The target was the excreted virulence factor EspC (type VII ESX diderm) from Actinomycetes.

Target sequence: MSADLVITEDMLAHMAGTFDDLGESAEEVAPQLPISVDGGIATDIITDLMGTLDYAGSTFAANCHGCADNLRTLVANHQENEATVMEYLHGLKEQMS

Starting minibinder: SKELEKFILLLATEEPNPDTVKKLIKRLVQKIVKEKGIPVKEIEVEYDEEDHAFVVKLYDEDGNESTMRIYVKSEKDYKQLFYLLAFYFILNS

Modelled complex:
Amino acid sequence: MSADLVITEDMLAHMAGTFDDLGESAEEVAPQLPISVDGGIATDIITDLMGTLDYAGSTFAANCHGCADNLRTLVANHQENEATVMEYLHGLKEQMS
Amino acid sequence: SKELEKFILLLATEEPNPDTVKKLIKRLVQKIVKEKGIPVKEIEVEYDEEDHAFVVKLYDEDGNESTMRIYVKSEKDYKQLFYLLAFYFILNS
Repeated sequence: MSADLVITEDMLAHMAGTFDDLGESAEEVAPQLPISVDGGIATDIITDLMGTLDYAGSTFAANCHGCADNLRTLVANHQENEATVMEYLHGLKEQMS
Repeated sequence: SKELEKFILLLATEEPNPDTVKKLIKRLVQKIVKEKGIPVKEIEVEYDEEDHAFVVKLYDEDGNESTMRIYVKSEKDYKQLFYLLAFYFILNS
């Protein structure tokens, strides 16, 4: 017998809140990170680096808010069982790829 | 699946370690260097605890060093950098 992860209404509500918080923060991080460079070849990558983080942040935020809403729907419909939540997260992974 | 379990664990984890973030930064820089065709011989990434910055050092074929510093002034910014980097590689895997 192992202590498997038990998914509860409180756990799903926390996950939903965490998704929203991560989404909001991800939209802010890349534009606000101070970066310094000494003028060498590192200068050639900085724009692509920040653009990649900004793209990842915007995409991640949109998915995070969607995940939060869907988890809240599962709780509202009393579907907070492990199989249903894992099925949802698996479907989300397929969508994101 | 293992990928979904990793995704859940990533979202539930609030204290990533600097070694993981260093590796992810290095991977991203390697990807950019390769895609742009920049002649980089070596990439080193360190974390400066005193300045709260990830230090990326790039060495060209002649051994010249070029340095970039990414400042993460708060624990929140540090965690969010980790999540963005990890998500980027999940999205593009």

All structures and binding outcomes here came from a prediction model, and none was measured in an experiment.

The first mutant was E65A, in the binder's third strand, where the glutamate only grazed target D38. It ranked about level with the starting design, which remained the template (the best design so far). Alanine grazed D38 too, suggesting that the acidic side chain had contributed little.

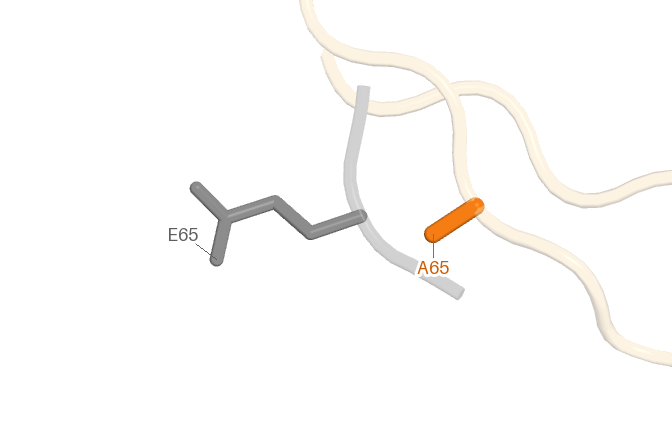
E65A, with the old side chain gray and the new one orange; target residues are blue in these close-ups, but none lies near enough to appear here. Each close-up shows one of several predicted models, with close polar atoms joined by dashes; the description keeps to bonds found in a majority of the models.

L84I changed a leucine in the binder's third helix that rested against target A26 and V29. The mutation was predicted to strengthen binding greatly, and the mutant became the template. Isoleucine sat against target A30, A56 and G57 instead, while binder I8 picked up target F19 and binder K76 reached target S25. Isoleucine branches closer to the backbone than leucine, and that shape probably fitted better against the shallow surface left by alanine and glycine.

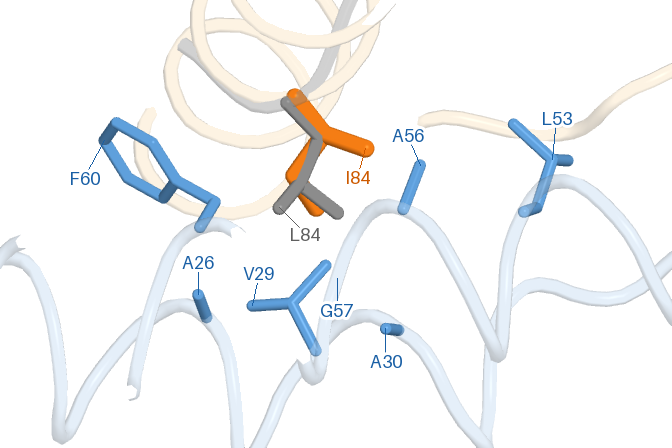
L84I among target A26, V29, A30, A56 and G57.

Next came E5L/R69A/L81F/I84L. Binder E5 had brushed target M11, R69 had made a backbone hydrogen bond with target S36, L81 had touched target L33, and I84 had occupied its new site. The combination was computed to be unfavorable. L5 found no stable partner, A69 kept the backbone bond and F81 added target L53, but L84 left A30, A56 and G57 for V29 and L53. Undoing the earlier gain was the likeliest cause, though the other mutations could have contributed.

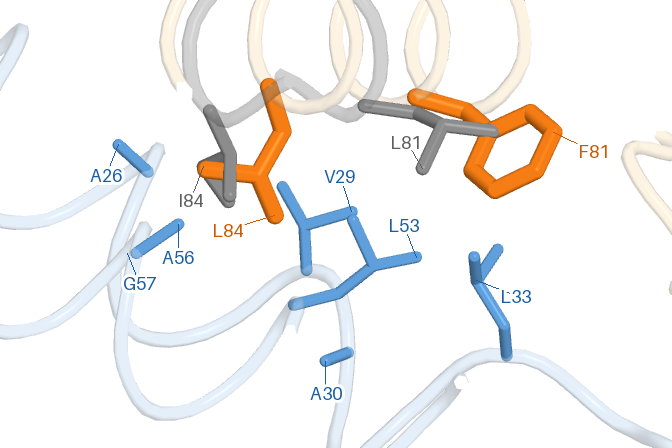
I84L and L81F near target V29, A30, L33, L53, A56 and G57.

L4S replaced a first-helix leucine that lay against target L89. Predicted binding was essentially unchanged, and the template stayed. Serine hydrogen-bonded to target N63, a polar contact that may have offset the lost hydrophobic one.

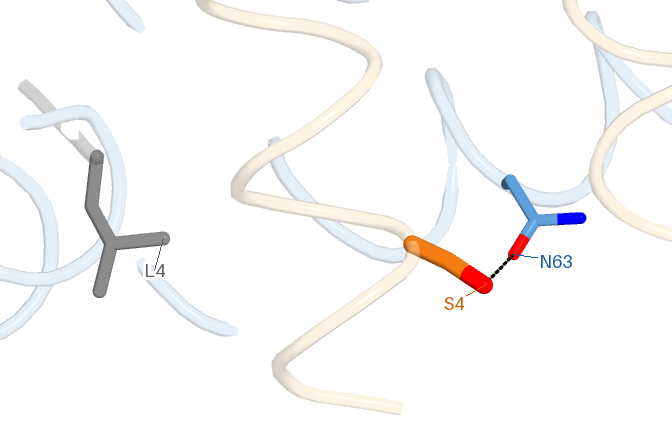
L4S beside target N63, with the old binder laid onto the new pose.

In I8Y/V29Q/K76R/F87L, the original binder residues had varied roles. I8 touched target F19, V29 skimmed target I45, K76 met target S25 and V29 and formed a salt bridge with E28, and F87 covered target T59, F60, N63 and M96. This mutant ranked far lower. Y8 moved to target M15, Q29 stayed marginal and R76 preserved the salt bridge, while L87 held only F60. Losing the broad aromatic face at 87 plausibly hurt, but its share could not be separated from the rest.

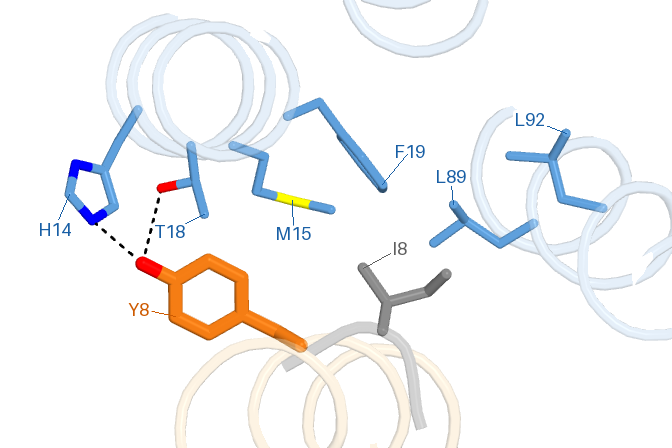
I8Y near target M15, T18 and F19.

Y71I altered a third-strand residue that both leaned on target P34 and hydrogen-bonded to it through the backbone. The ranking hardly moved, so the mutation was not kept. Isoleucine maintained both interactions, suggesting that the ring was dispensable.

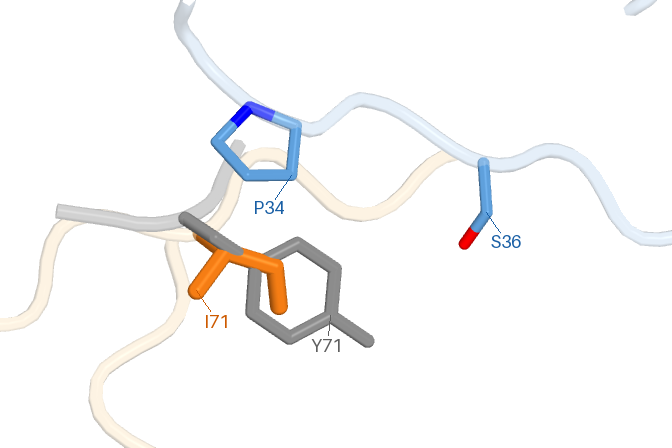
Y71I beside target P34 and S36.

V40M lengthened a binder loop residue that only just reached target I41. It was computed to be neutral and was left out. Methionine made fuller contact with I41, but binder I38 lost target D44, so the loop may simply have traded contacts.

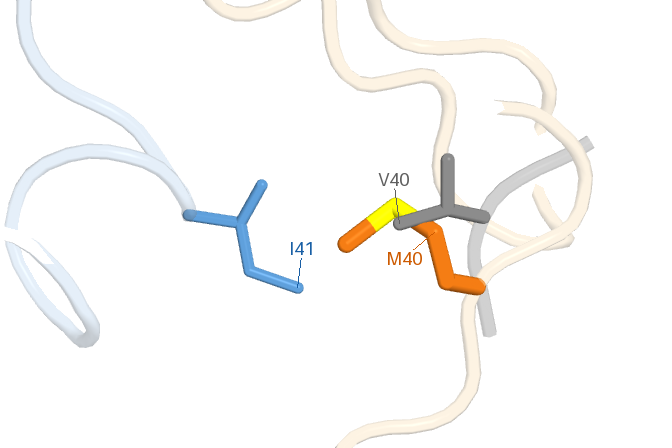
V40M next to target I41.

K36M/L58V/I70R/K76F involved binder K36 and K76, which formed salt bridges with target D48 and E28 respectively. It also changed L58, which lay against target I41, A42 and I45, and I70, which touched target I35. The set was predicted to weaken binding severely. The model could not place this binder reliably, so no new contacts could be read. Removing the salt bridges, shrinking L58 and putting a charge beside I35 were all plausible causes.

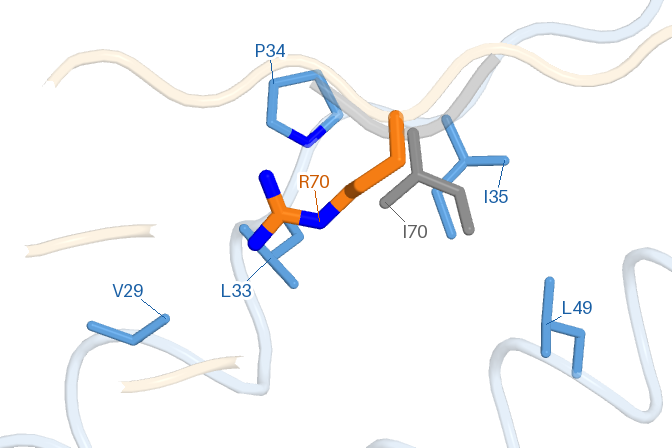
I70R near target L33, P34, I35 and L49, with the mutant laid onto the earlier design's pose.

With A12M, a first-helix alanine in faint contact with target T18 and L22 became much larger. The mutant ranked alongside the template and did not replace it. Methionine merely brushed target M96, apparently finding no pocket to fill.

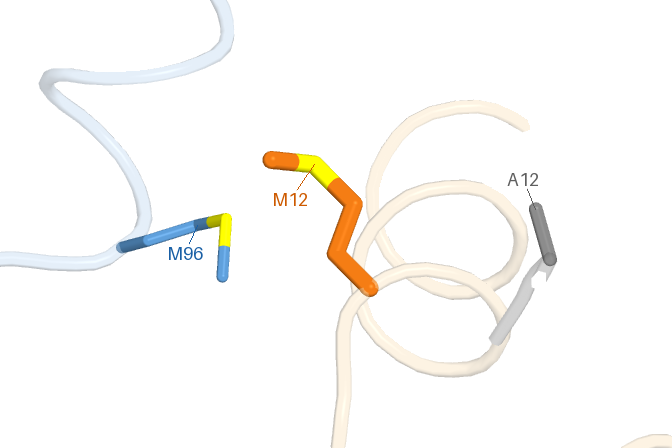
A12M near target M96, with the old binder laid onto the new pose.

L4A/K36F/I38L/L91V followed. Binder L4 had contacted target L89, K36 had paired with target D48, I38 had rested on target I41 and D44, and L91 had grazed target T59. Together the mutations ranked lower. F36 still touched D48 but could not form a salt bridge, L38 loosened its hold, A4 barely reached target N63 and V91 had no consistent contact. Since position 4 had tolerated serine, the losses around 36 and 38 seemed the likelier explanation.

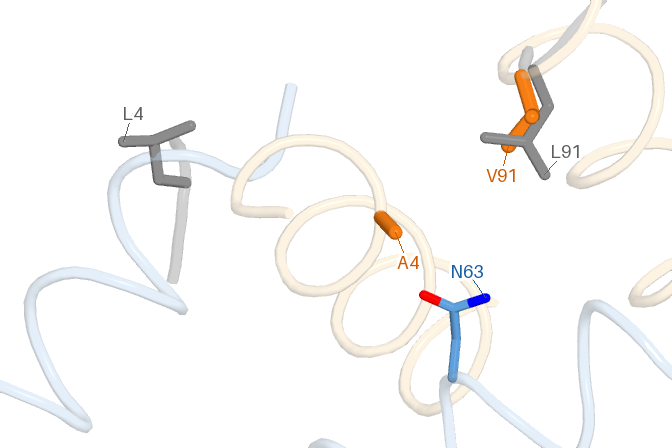
L4A and L91V with target N63, the old binder laid onto the new pose.

I8F/M68K/Y71I/I90Q included the binder's third-strand M68, which nestled among target I35, I45, I46 and L49. Binder I8 touched target F19, Y71 bonded to target P34, and I90 met target M96 and S97. The result was computed to be strongly unfavorable. F8 kept F19, but K68 abandoned the hydrophobic patch for target D38, I71 lost the backbone bond and Q90 barely reached M96. Y71I alone had been harmless, so the charge at 68 was a reasonable suspect, though not an isolated one.

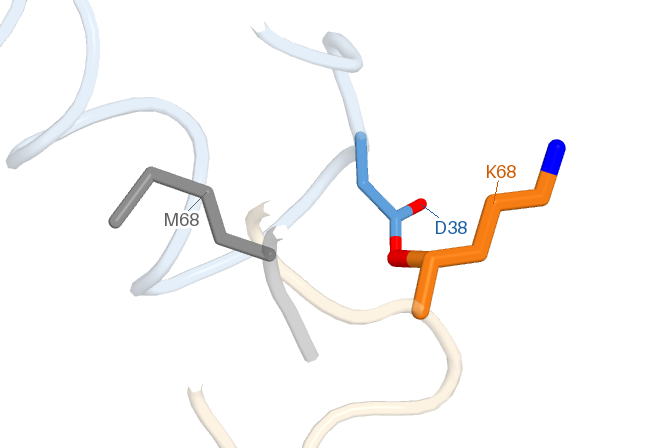
M68K beside target D38, with the old binder laid onto the new pose.

R69F swapped the binder arginine whose backbone hydrogen-bonded to target S36. It made no appreciable difference to predicted binding and was not retained. The bond persisted, as it had with alanine, consistent with an interaction that needed only the main chain.

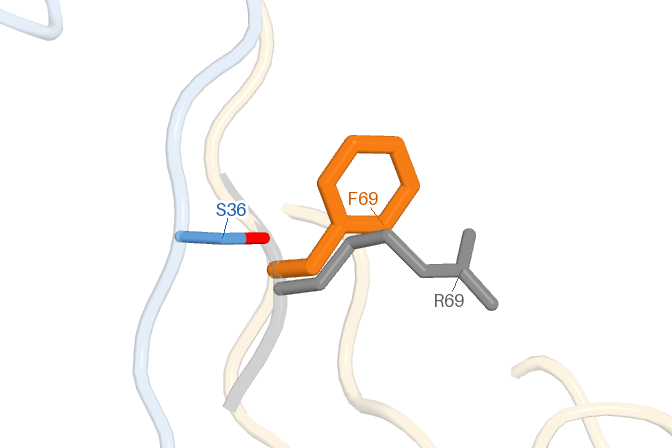
R69F next to target S36.

E5R reversed the charge of the first-helix glutamate that brushed target M11. The mutant ranked about the same, leaving the template in place. Arginine found no lasting partner, so the sign of the charge seemed unimportant here.

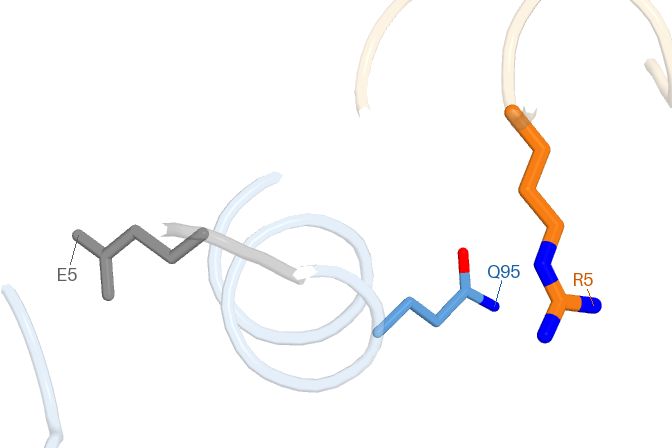
E5R near target Q95, with the old binder laid onto the new pose.

E5F put an aromatic ring in place of that same loosely engaged glutamate. This too was computed to be neutral and was set aside. Phenylalanine settled against target L89 and K93, and binder L4 gained target L92. Why the added contacts brought no benefit was unclear.

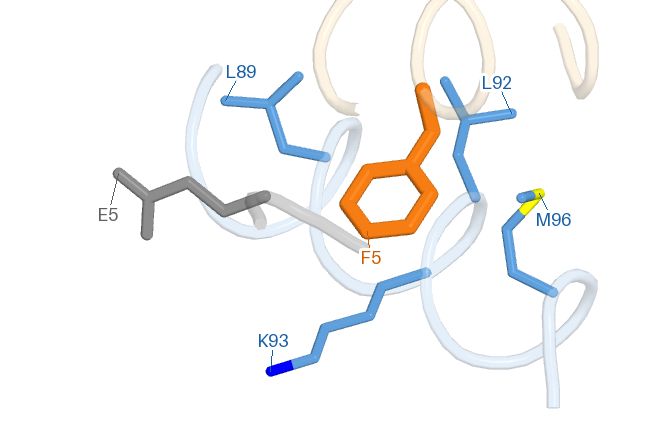
E5F near target L89, L92, K93 and M96, with the old binder laid onto the new pose.

I8F was then tried alone, replacing the isoleucine that touched target F19. Its ranking matched the template's closely, and I8 stayed. The ring contacted target M15 instead, probably an even hydrophobic exchange. That made I8F a less likely cause of the drop seen with I8F/M68K/Y71I/I90Q.

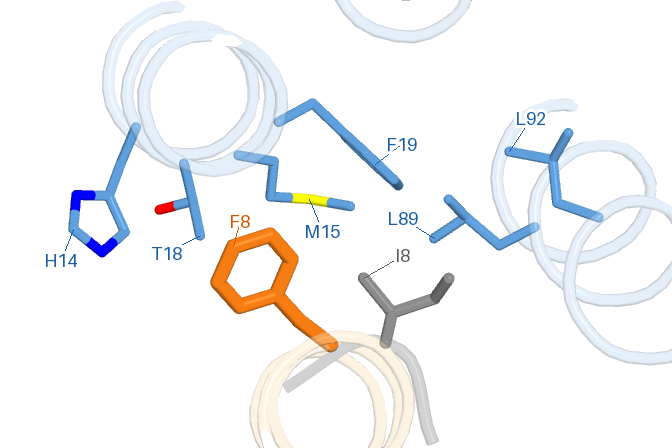
I8F near target M15, T18 and F19.

K2L changed a lysine at the binder's N-terminus that had no consistent target contact. It was predicted to strengthen binding, giving a new template. Leucine lay against target L92 and Q95, so the gain probably came from extending the hydrophobic interface onto the target's C-terminal helix.

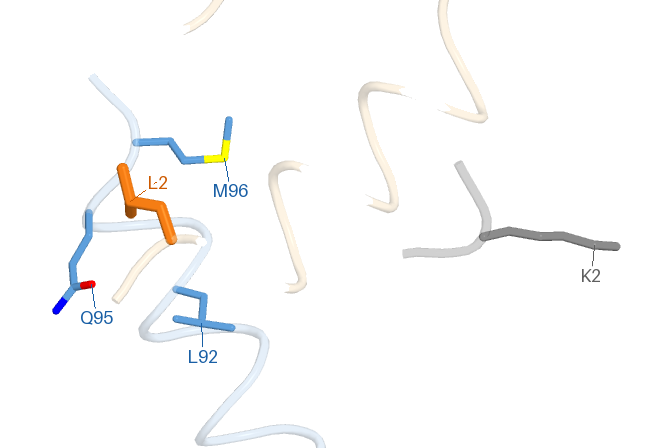
K2L near target L92, Q95 and M96, with the old binder laid onto the new pose.

M68E placed an acid where binder methionine had sat among target I35, I45, I46 and L49. The mutant ranked far below the template. The pose shifted, and glutamate hydrogen-bonded to target S36 and T43 while losing I35, I45 and L49. Burying a charge is costly, and the new bonds apparently could not repay the lost packing. This single mutation supported the earlier suspicion about lysine at 68.

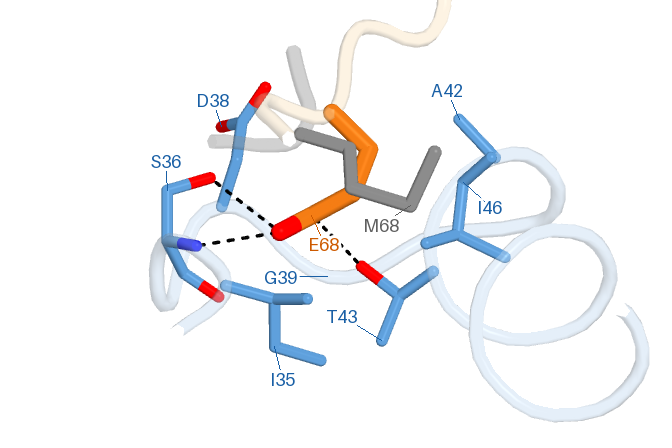
M68E near target I35, S36, A42, T43 and I46.

In E5M/L10K/M68I/Q80L, binder E5 had by now been touching target L92, and L10 had no regular partner. M68 filled its hydrophobic patch, and Q80 lay against target S25, A26 and V29 with a hydrogen bond to S25. The combination was computed to be favorable and became the template. M5 reached target F19, C67, L71, Y88 and L92, while K10 only skimmed Q95. I68 met target V37, A42, I45, I46 and L49, and L80 kept the glutamine's neighbors without the hydrogen bond. Better nonpolar packing was the likely reason, with flexible M5 entering a site that leucine, arginine and phenylalanine had not filled, but no single mutation could be credited.

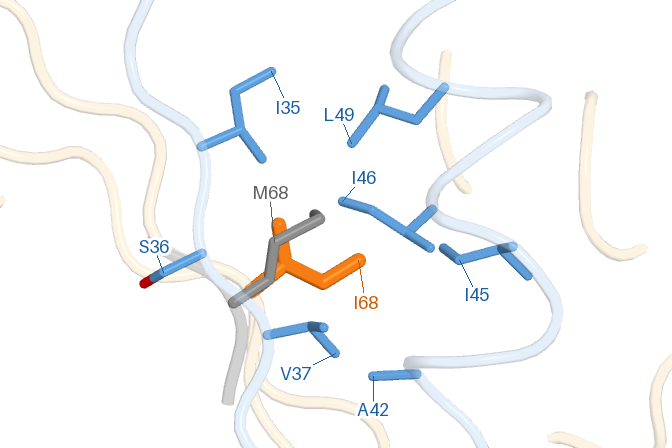
M68I among target V37, A42, I45, I46 and L49.

I68F/I84L/F87I/L91W reshaped several hydrophobic residues. Binder I68 occupied the patch just described, I84 touched target A56, G57 and F60, F87 covered target T59, F60 and N63, and L91 grazed T59. The mutant was predicted to weaken binding sharply. F68 kept the same partners, L84 lost G57 and F60, and I87 held only F60, while W91 spread over T59, F60 and N63. The changes at 84 and 87 echoed earlier lower-ranking mutants and may have been responsible, although crowding by the larger rings was also possible.

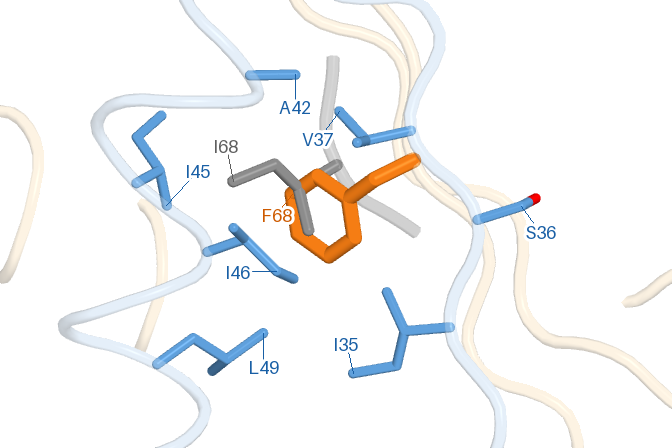
I68F among target V37, A42, I45, I46 and L49.

The best design overall was the starting binder with K2L/E5M/L10K/M68I/Q80L/L84I. It ranked far higher than the start and had a confidently predicted interface.

Final sequence: SLELMKFILKLATEEPNPDTVKKLIKRLVQKIVKEKGIPVKEIEVEYDEEDHAFVVKLYDEDGNESTIRIYVKSEKDYKLLFYILAFYFILNS

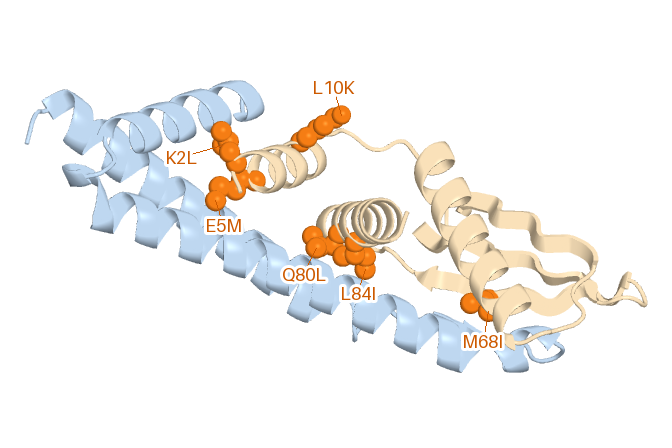
The final complex, with the target pale blue, the binder pale orange and side chains that differ from the start shown as orange spheres.

For this target, the predictions favored well-fitted hydrophobic side chains in several regions. The clearest gain was isoleucine at binder 84, against target A56 and G57, flanked in the best design by L80 on target S25, A26 and V29 and by aromatic F87 on target T59, F60 and N63. Binder 68 favored an uncharged, aliphatic-type side chain, methionine or isoleucine, against target I45, I46 and L49. On the first helix, leucine at 2 helped by covering target L92, and methionine at 5 was part of a favorable set that reached target F19 and Y88.

Around those regions, the best design kept backbone hydrogen bonds from binder 67, 69 and 71 to target D38, S36 and P34. It also kept salt bridges from binder K36 and K76 to target D48 and E28, though their value was never tested alone. Binder positions 4, 12, 40, 65, 69 and 71 tolerated the single substitutions tried. The predictions argued most clearly against a charge at 68 and leucine at 84, and more tentatively against shrinking F87 or removing the salt bridges.